Antibody design review: a discoidin domain-containing protein

The target is a discoidin domain-containing protein from Alphaproteobacteria, and the sequence used may be just one domain of it. The binder is an antibody Fv.

Target sequence: MRDLAHNIAVRTALTPGIATATADGPVIDLQGFDSAAVIIGTGGIEGDGDFTATLEESDDGEAFSAVAADQLDSNTPESLEADSMTRIGYRGYRRFLRLHLAKNSGTSIAVAAILILGSASTRPVH

Starting design: VH: QVQLQESGPGLVKPSQTLSLTCTVSGGSITSRNYDWSWIRQPPGKGLEWIGVIFYDGFTAYSPSLKSRVSISWDTSKNQFSLKLSSVTPADTAVYYCARNSPETQIFDYAYWGQGTMVTVSS VL: QSALTQPPSVSGTPGQSVTISCAGANNELEMFFQYSWYQQLPGTAPKLMIYKVKKRPSGIPDRFSGSKSGNTASLTISGLQAEDEADYYCASASLDLILVFGTGTKLTVL

Antibody residues carry HC (heavy chain) or LC (light chain), and all other numbered residues belong to the target. Numbering is sequential along each chain.

The site is a face of strands bearing Ile39, Met85, Ile114 and Ile116, along with charged Asp83 and Arg87. Neighboring loops add Asp73, Asn75 and Glu81. Every structure and outcome here comes from a prediction model, with nothing measured in an assay. Each variant is made from the working design, the best so far, and compared with it.

1. HC p.Ile106Glu, in CDR-H3, is predicted to bind much more weakly. The isoleucine lies against Met85 and Arg87, whereas the model cannot place the glutamate variant reliably. An acid near an arginine looks attractive, but burying a charge beside methionine probably costs more than pairing could return. The working design keeps HC Ile106.

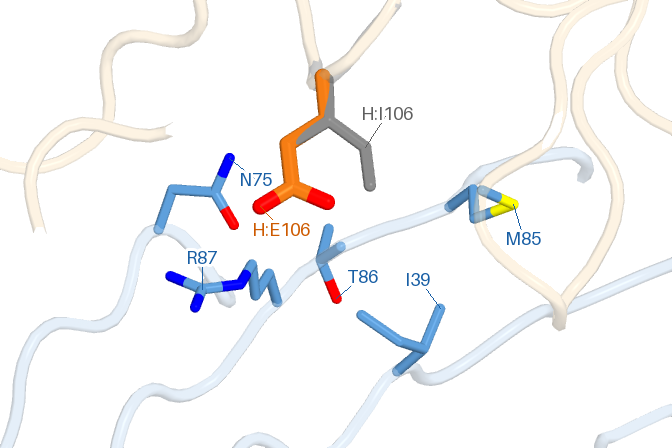
HC p.Ile106Glu is laid onto the earlier design's pose near Ile39, Met85 and Arg87, with the old side chain gray, the new one orange and target residues blue. Dashes in these pictures mark polar contacts in a single prediction; the discussion ignores those that don't recur across predictions.

2. HC p.Asn33Leu, in CDR-H1, is expected to enhance affinity. The asparagine hydrogen-bonds to the Ser74 backbone and touches Asn75, while leucine gives up that bond and rests against Asp73 and Ser74. Elsewhere, LC Leu95 adds Ile40 and Ala113, LC Met31 reaches Pro16, and LC Lys55 loses its salt bridge to Glu81. The benefit may come from better overall seating as much as from the leucine itself. This becomes the working design.

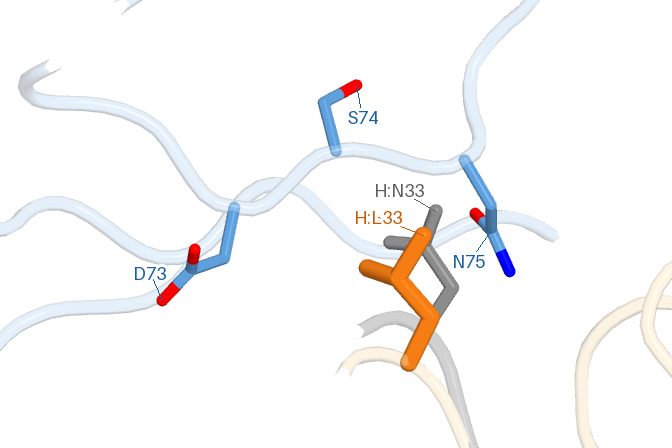
HC p.Asn33Leu is shown beside Asp73, Ser74 and Asn75.

3. With LC p.Leu95Ser, in CDR-L3, predicted binding is far weaker. Leucine covers a nonpolar patch formed by Ile39, Ile40, Ala112, Ala113 and Ile114, and with serine no dependable complex emerges. A short, polar side chain presumably cannot shield this surface from water. The mutation is dropped.

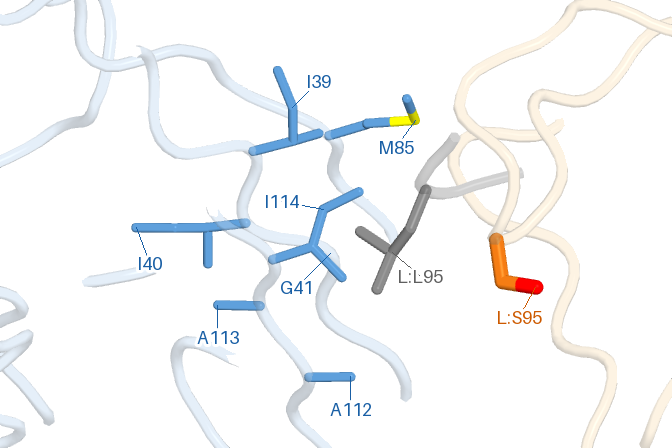
LC p.Leu95Ser is laid onto the earlier design's pose near Ile39, Ile40, Ala112, Ala113 and Ile114.

4. The combination of HC p.Phe54Leu (CDR-H2), HC p.Phe107Asp (CDR-H3) and LC p.Ser94Asp (CDR-L3) is strongly disfavored by the calculation. Beforehand, HC Phe54 lies against Arg87, HC Phe107 meets Met85, and LC Ser94 grazes that same methionine. Afterward, the binding arrangement is uncertain. Crowding acids around Met85 is a plausible cause, but the effects cannot be separated, and none of these mutations is kept.

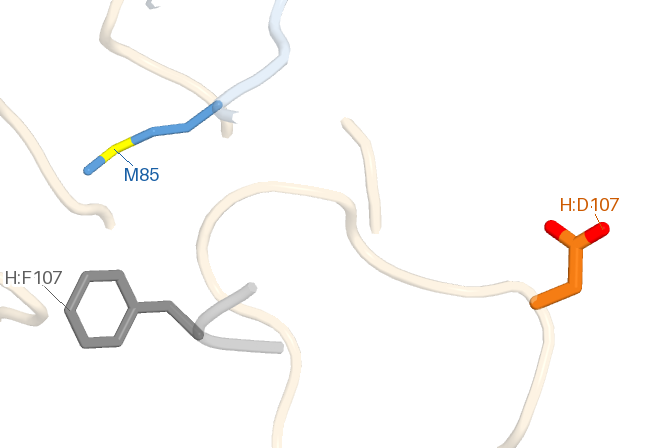
HC p.Phe107Asp is laid onto the earlier design's pose beside Met85.

5. LC p.Gln34Gly, in CDR-L1, is much less likely to bind, by the model. The glutamine touches Met85, and the glycine variant has no reliable placement on the target. Removing the side chain may leave a gap or make the loop too flexible. The working design is unchanged.

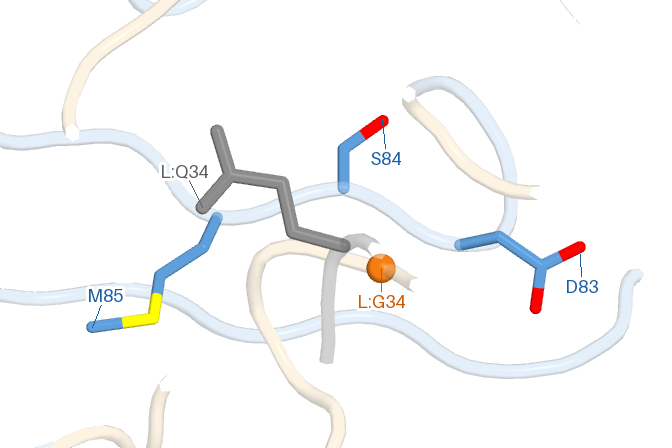
LC p.Gln34Gly is laid onto the earlier design's pose near Asp83, Ser84 and Met85.

6. Together, HC p.Arg32Lys (CDR-H1), HC p.Phe58Met and HC p.Thr59Ile (both CDR-H2) are predicted to bind more tightly. Lysine preserves the arginine's salt bridge to Asp73 and remains near the like-charged Arg91. Methionine keeps the phenylalanine's contact with Ile116 and adds Ala37, perhaps because a flexible chain follows the strand surface better. The threonine brushes Ile8, while its replacement makes no consistent contact. HC Ile106 also gains Ile39, as LC Met31 leaves Pro16 and LC Leu95 leaves Ile40. No single mutation can be credited, and all three enter the working design.

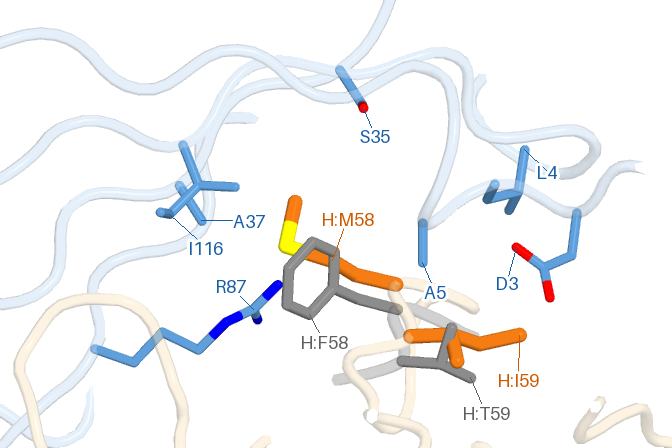
HC p.Phe58Met and HC p.Thr59Ile are shown with Ala5, Ser35, Ala37, Arg87 and Ile116.

7. HC p.Tyr55Asp (CDR-H2), HC p.Ile106Gln (CDR-H3) and LC p.Ala93Leu (CDR-L3) are jointly expected to reduce affinity sharply. The aspartate forms a salt bridge with Arg87, but replaces the tyrosine's hydrogen bond to Asp73 with a close approach of like charges. Glutamine retains Arg87 and loses Ile39 and Met85, while leucine touches Met85 as alanine does. The antibody repositions, and LC Leu95 comes away from Ile39 and Ile114. Lost nonpolar contact and repulsion could both contribute. The set is discarded.

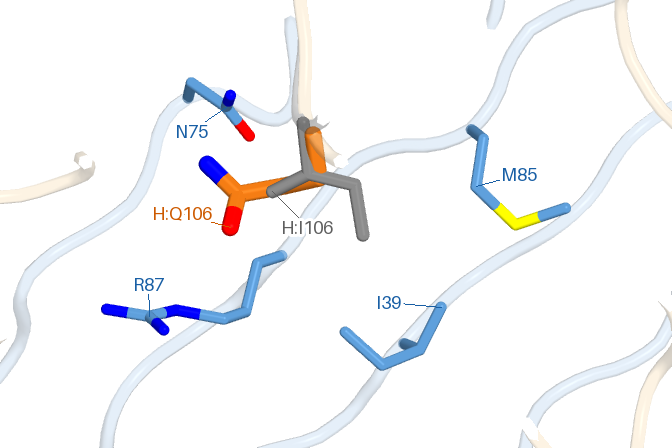
HC p.Ile106Gln is shown with Ile39, Asn75, Met85 and Arg87.

8. Predicted binding is weaker with LC p.Ser94Gln, in CDR-L3. Both side chains only skim Met85, so the local contact explains little. However, the adjacent LC Leu95 trades Ile39 and Ala112 for Met85, and LC Leu29 picks up Pro16. The longer side chain may nudge its neighbor off the nonpolar patch. LC Ser94 stays.

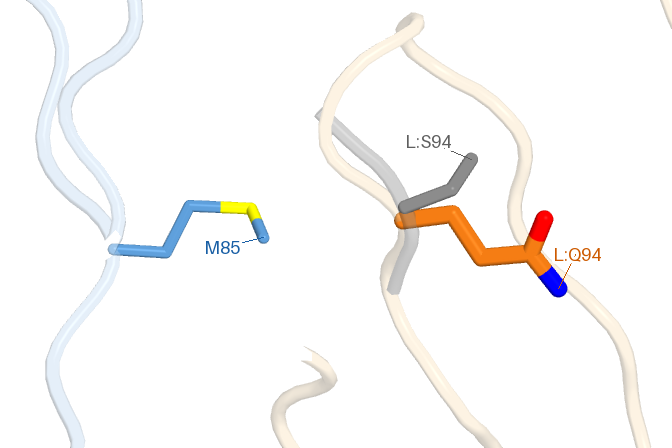
LC p.Ser94Gln is shown beside Met85.

9. HC p.Tyr55Ala, in CDR-H2, leaves predicted affinity about the same. The tyrosine leans on Asp73 and hydrogen-bonds to it, while alanine makes no lasting contact. HC Lys32 also loses its salt bridge, HC Leu33 leaves Asp73 and Ser74, and HC Asp56 sits near the like-charged Asp73. In exchange, HC Met58 gains Ala36 and LC Lys55 pairs with Glu81. The contacts around Asp73 thus appear dispensable, or at least replaceable. The working design retains the tyrosine.

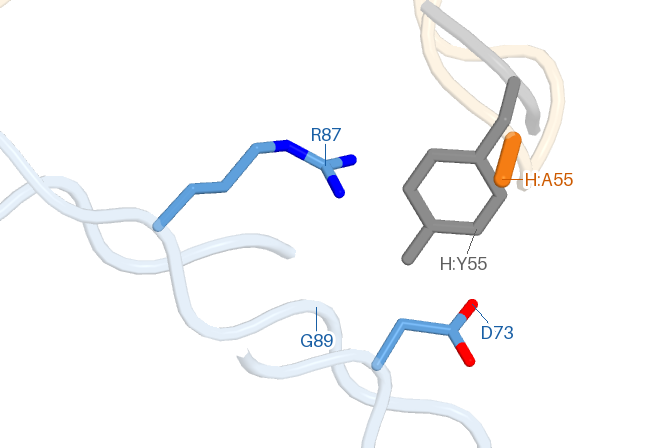
HC p.Tyr55Ala is shown with Asp73, Arg87 and Gly89.

10. The calculation heavily disfavors HC p.Ile106Trp, in CDR-H3. Tryptophan keeps the isoleucine's contacts with Ile39 and Arg87 but loses Met85, which HC Phe107 and LC Leu95 now touch. HC Tyr55 replaces HC Phe54 against Arg87, and HC Met58 leaves Ala37. Taken with the glutamate result, this suggests that the position needs a compact shape as well as nonpolar character. The mutation is not kept.

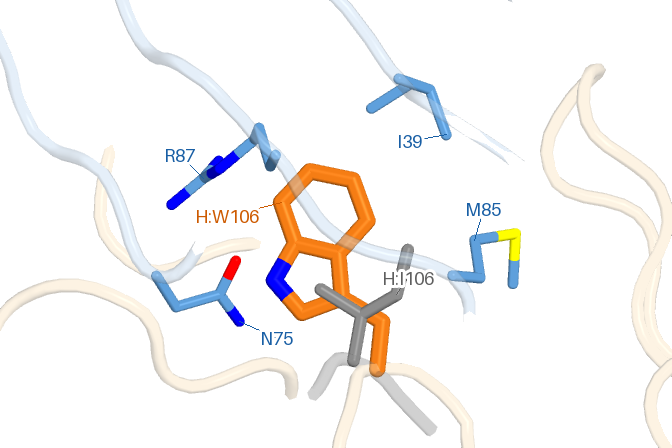
HC p.Ile106Trp is shown with Ile39, Asn75, Met85 and Arg87.

11. HC p.Phe54Tyr, in CDR-H2, is less likely to bind, by the model. Either ring lies against Arg87, but with tyrosine the antibody settles differently. HC Met58 moves from Ala37 to Ile8, Ser35 and Ala36, and LC Leu97 loses Ile39. The added hydroxyl may be hard to accommodate in the earlier arrangement. HC Phe54 remains.

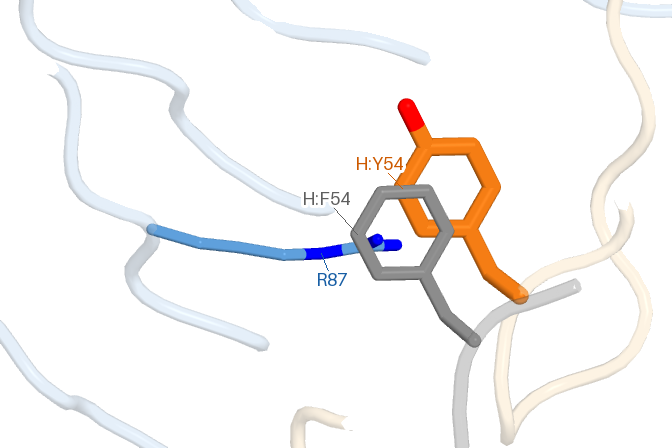
HC p.Phe54Tyr is shown beside Arg87.

12. LC p.Met31Ile, in CDR-L1, is expected to make little difference to affinity. Neither side chain engages the target consistently here, which fits a peripheral position that tolerates a nonpolar swap. The working design stays as it is.

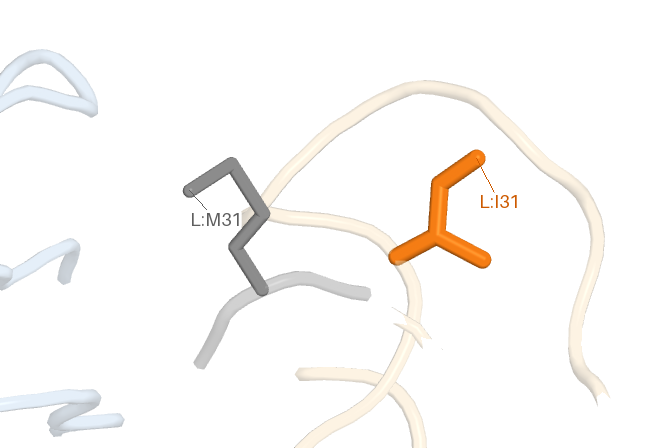
LC p.Met31Ile is shown with the old binder laid onto the new pose and no target residue close enough to draw.

13. A variant carrying HC p.Leu33Val (CDR-H1), HC p.Ile106Leu (CDR-H3) and LC p.Leu95Pro (CDR-L3) is predicted to bind far more weakly. Valine only brushes Asn75, where leucine spans Asp73 to Asn75. HC Leu106 keeps Ile39 and Met85 but exchanges Arg87 for Thr86. Proline reduces the hold on Ile39, Ala112 and Ile114 to glancing contact with Met85, Ala112 and Ile114, and HC Tyr55 loses its hydrogen bond to Asp73. Uncovering the nonpolar patch would fit the serine result at LC position 95, though this variant does not isolate it. All three are dropped.

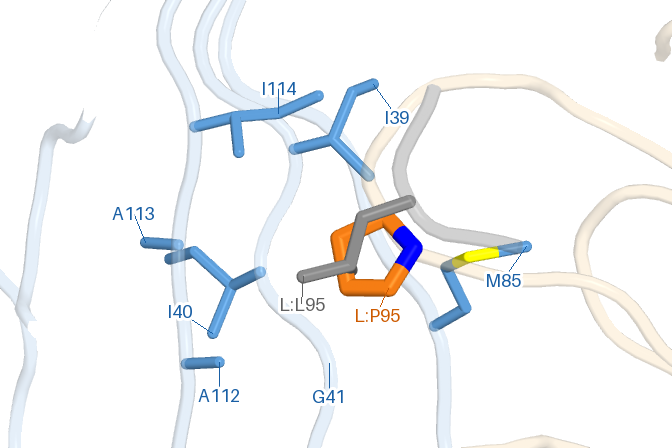
LC p.Leu95Pro is shown with Ile39, Met85, Ala112, Ala113 and Ile114.

14. With HC p.Thr104Ser, in CDR-H3, predicted binding is essentially unchanged. Neither residue holds a regular contact with the target, so the methyl group seems unimportant. Nearby, HC Gln105 gains Asn75 and Thr86 and LC Phe33 gains Met85, while HC Ile106 loses Ile39. The threonine is retained.

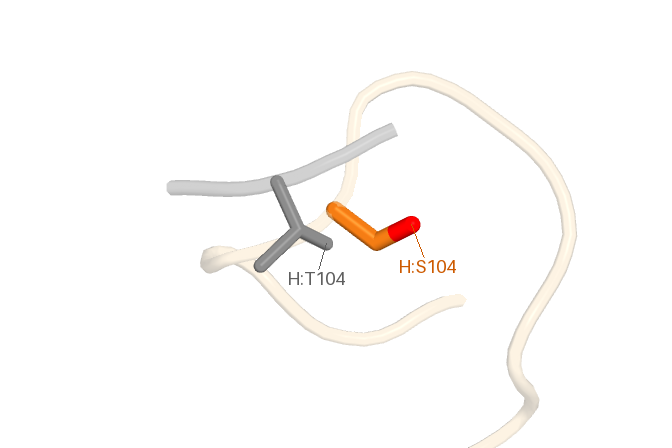
HC p.Thr104Ser is shown with no target residue close enough to draw.

15. Combining HC p.Ile106Tyr (CDR-H3) with LC p.Glu28Arg and LC p.Phe32Ala (both CDR-L1) is expected to reduce affinity greatly. Tyrosine keeps Arg87 but abandons Ile39 and Met85 for Asn75. The arginine loses the glutamate's faint contact with Pro16, and LC position 32 has no stable contact either way. LC Gln34 also leaves Ser84, while LC Leu95 gains Met85. The tyrosine echoes the poor fit of tryptophan, although the light-chain mutations may contribute. None is carried forward.

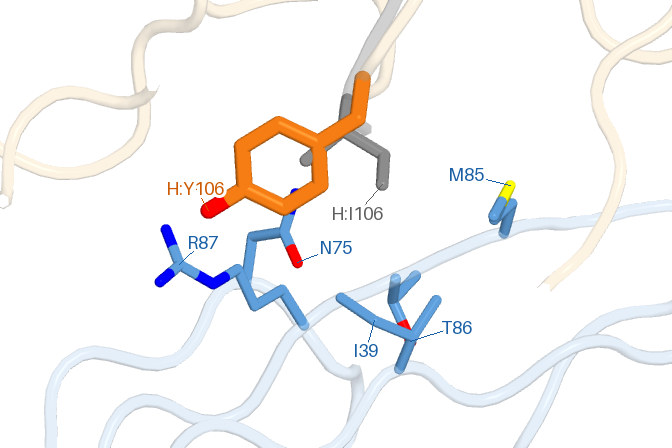
HC p.Ile106Tyr is shown with Ile39, Asn75, Met85, Thr86 and Arg87.

16. LC p.Gln34Ser, in CDR-L1, is favored by the calculation. Serine keeps the contact that glutamine makes with Ser84 in the working design and adds a hydrogen bond to the Asp83 backbone. LC Met31 regains Pro16, although LC Ala93 loses Met85 and LC Leu95 loses Ile39. Since glycine fares so poorly here, smallness alone is an unlikely explanation. A short side chain that can still hydrogen-bond seems to suit this strand. This becomes the working design.

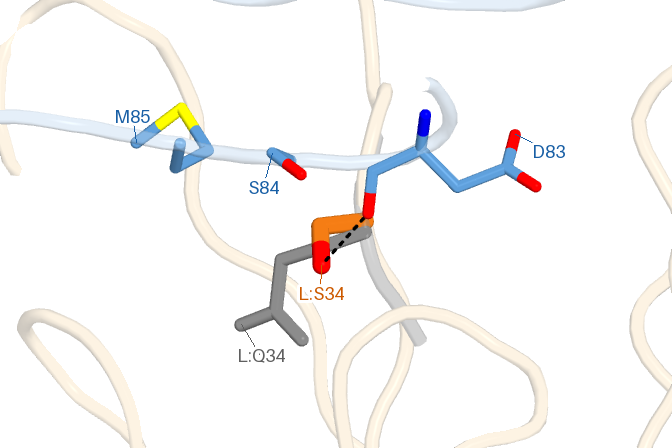
LC p.Gln34Ser is shown with Asp83, Ser84 and Met85.

The best design overall is variant 16, which carries HC p.Arg32Lys, HC p.Asn33Leu, HC p.Phe58Met, HC p.Thr59Ile and LC p.Gln34Ser. It is predicted to bind much more tightly than the starting design, and the model is confident in its interface.

Final design: VH: QVQLQESGPGLVKPSQTLSLTCTVSGGSITSKLYDWSWIRQPPGKGLEWIGVIFYDGMIAYSPSLKSRVSISWDTSKNQFSLKLSSVTPADTAVYYCARNSPETQIFDYAYWGQGTMVTVSS VL: QSALTQPPSVSGTPGQSVTISCAGANNELEMFFSYSWYQQLPGTAPKLMIYKVKKRPSGIPDRFSGSKSGNTASLTISGLQAEDEADYYCASASLDLILVFGTGTKLTVL

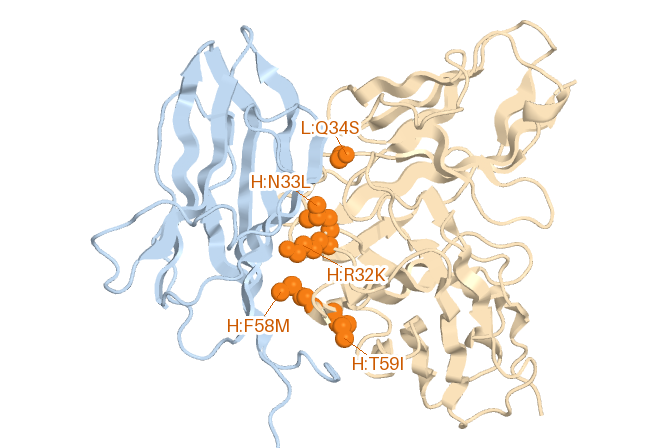
The whole final complex is shown with the target pale blue, the binder pale orange and the side chains that differ from the start as orange spheres.

The predictions favor a binder that covers the target's nonpolar strand face with well-fitted aliphatic side chains. The clearest needs are a compact isoleucine at HC position 106, against Ile39, Met85 and Arg87, and a leucine at LC position 95, over Ala112 to Ile114. Around these, the model prefers phenylalanine to tyrosine at HC position 54, leucine to asparagine at HC position 33, and a small hydrogen-bonding serine at LC position 34. HC Met58 extends the cover to Ala37 and Ile116, though it is favored only as part of a group.

Salt bridges line the rim, joining HC Lys32 to Asp73, HC Asp56 to Arg87, LC Lys52 and LC Lys55 to Glu81, and framework LC Lys68 to Asp83. None is tested in isolation. HC positions 55 and 104 and LC position 31 tolerate the swaps tried singly. The calculations argue against an acid or a bulky ring at HC position 106, a short polar residue at LC position 95, glutamine at LC position 94 and glycine at LC position 34.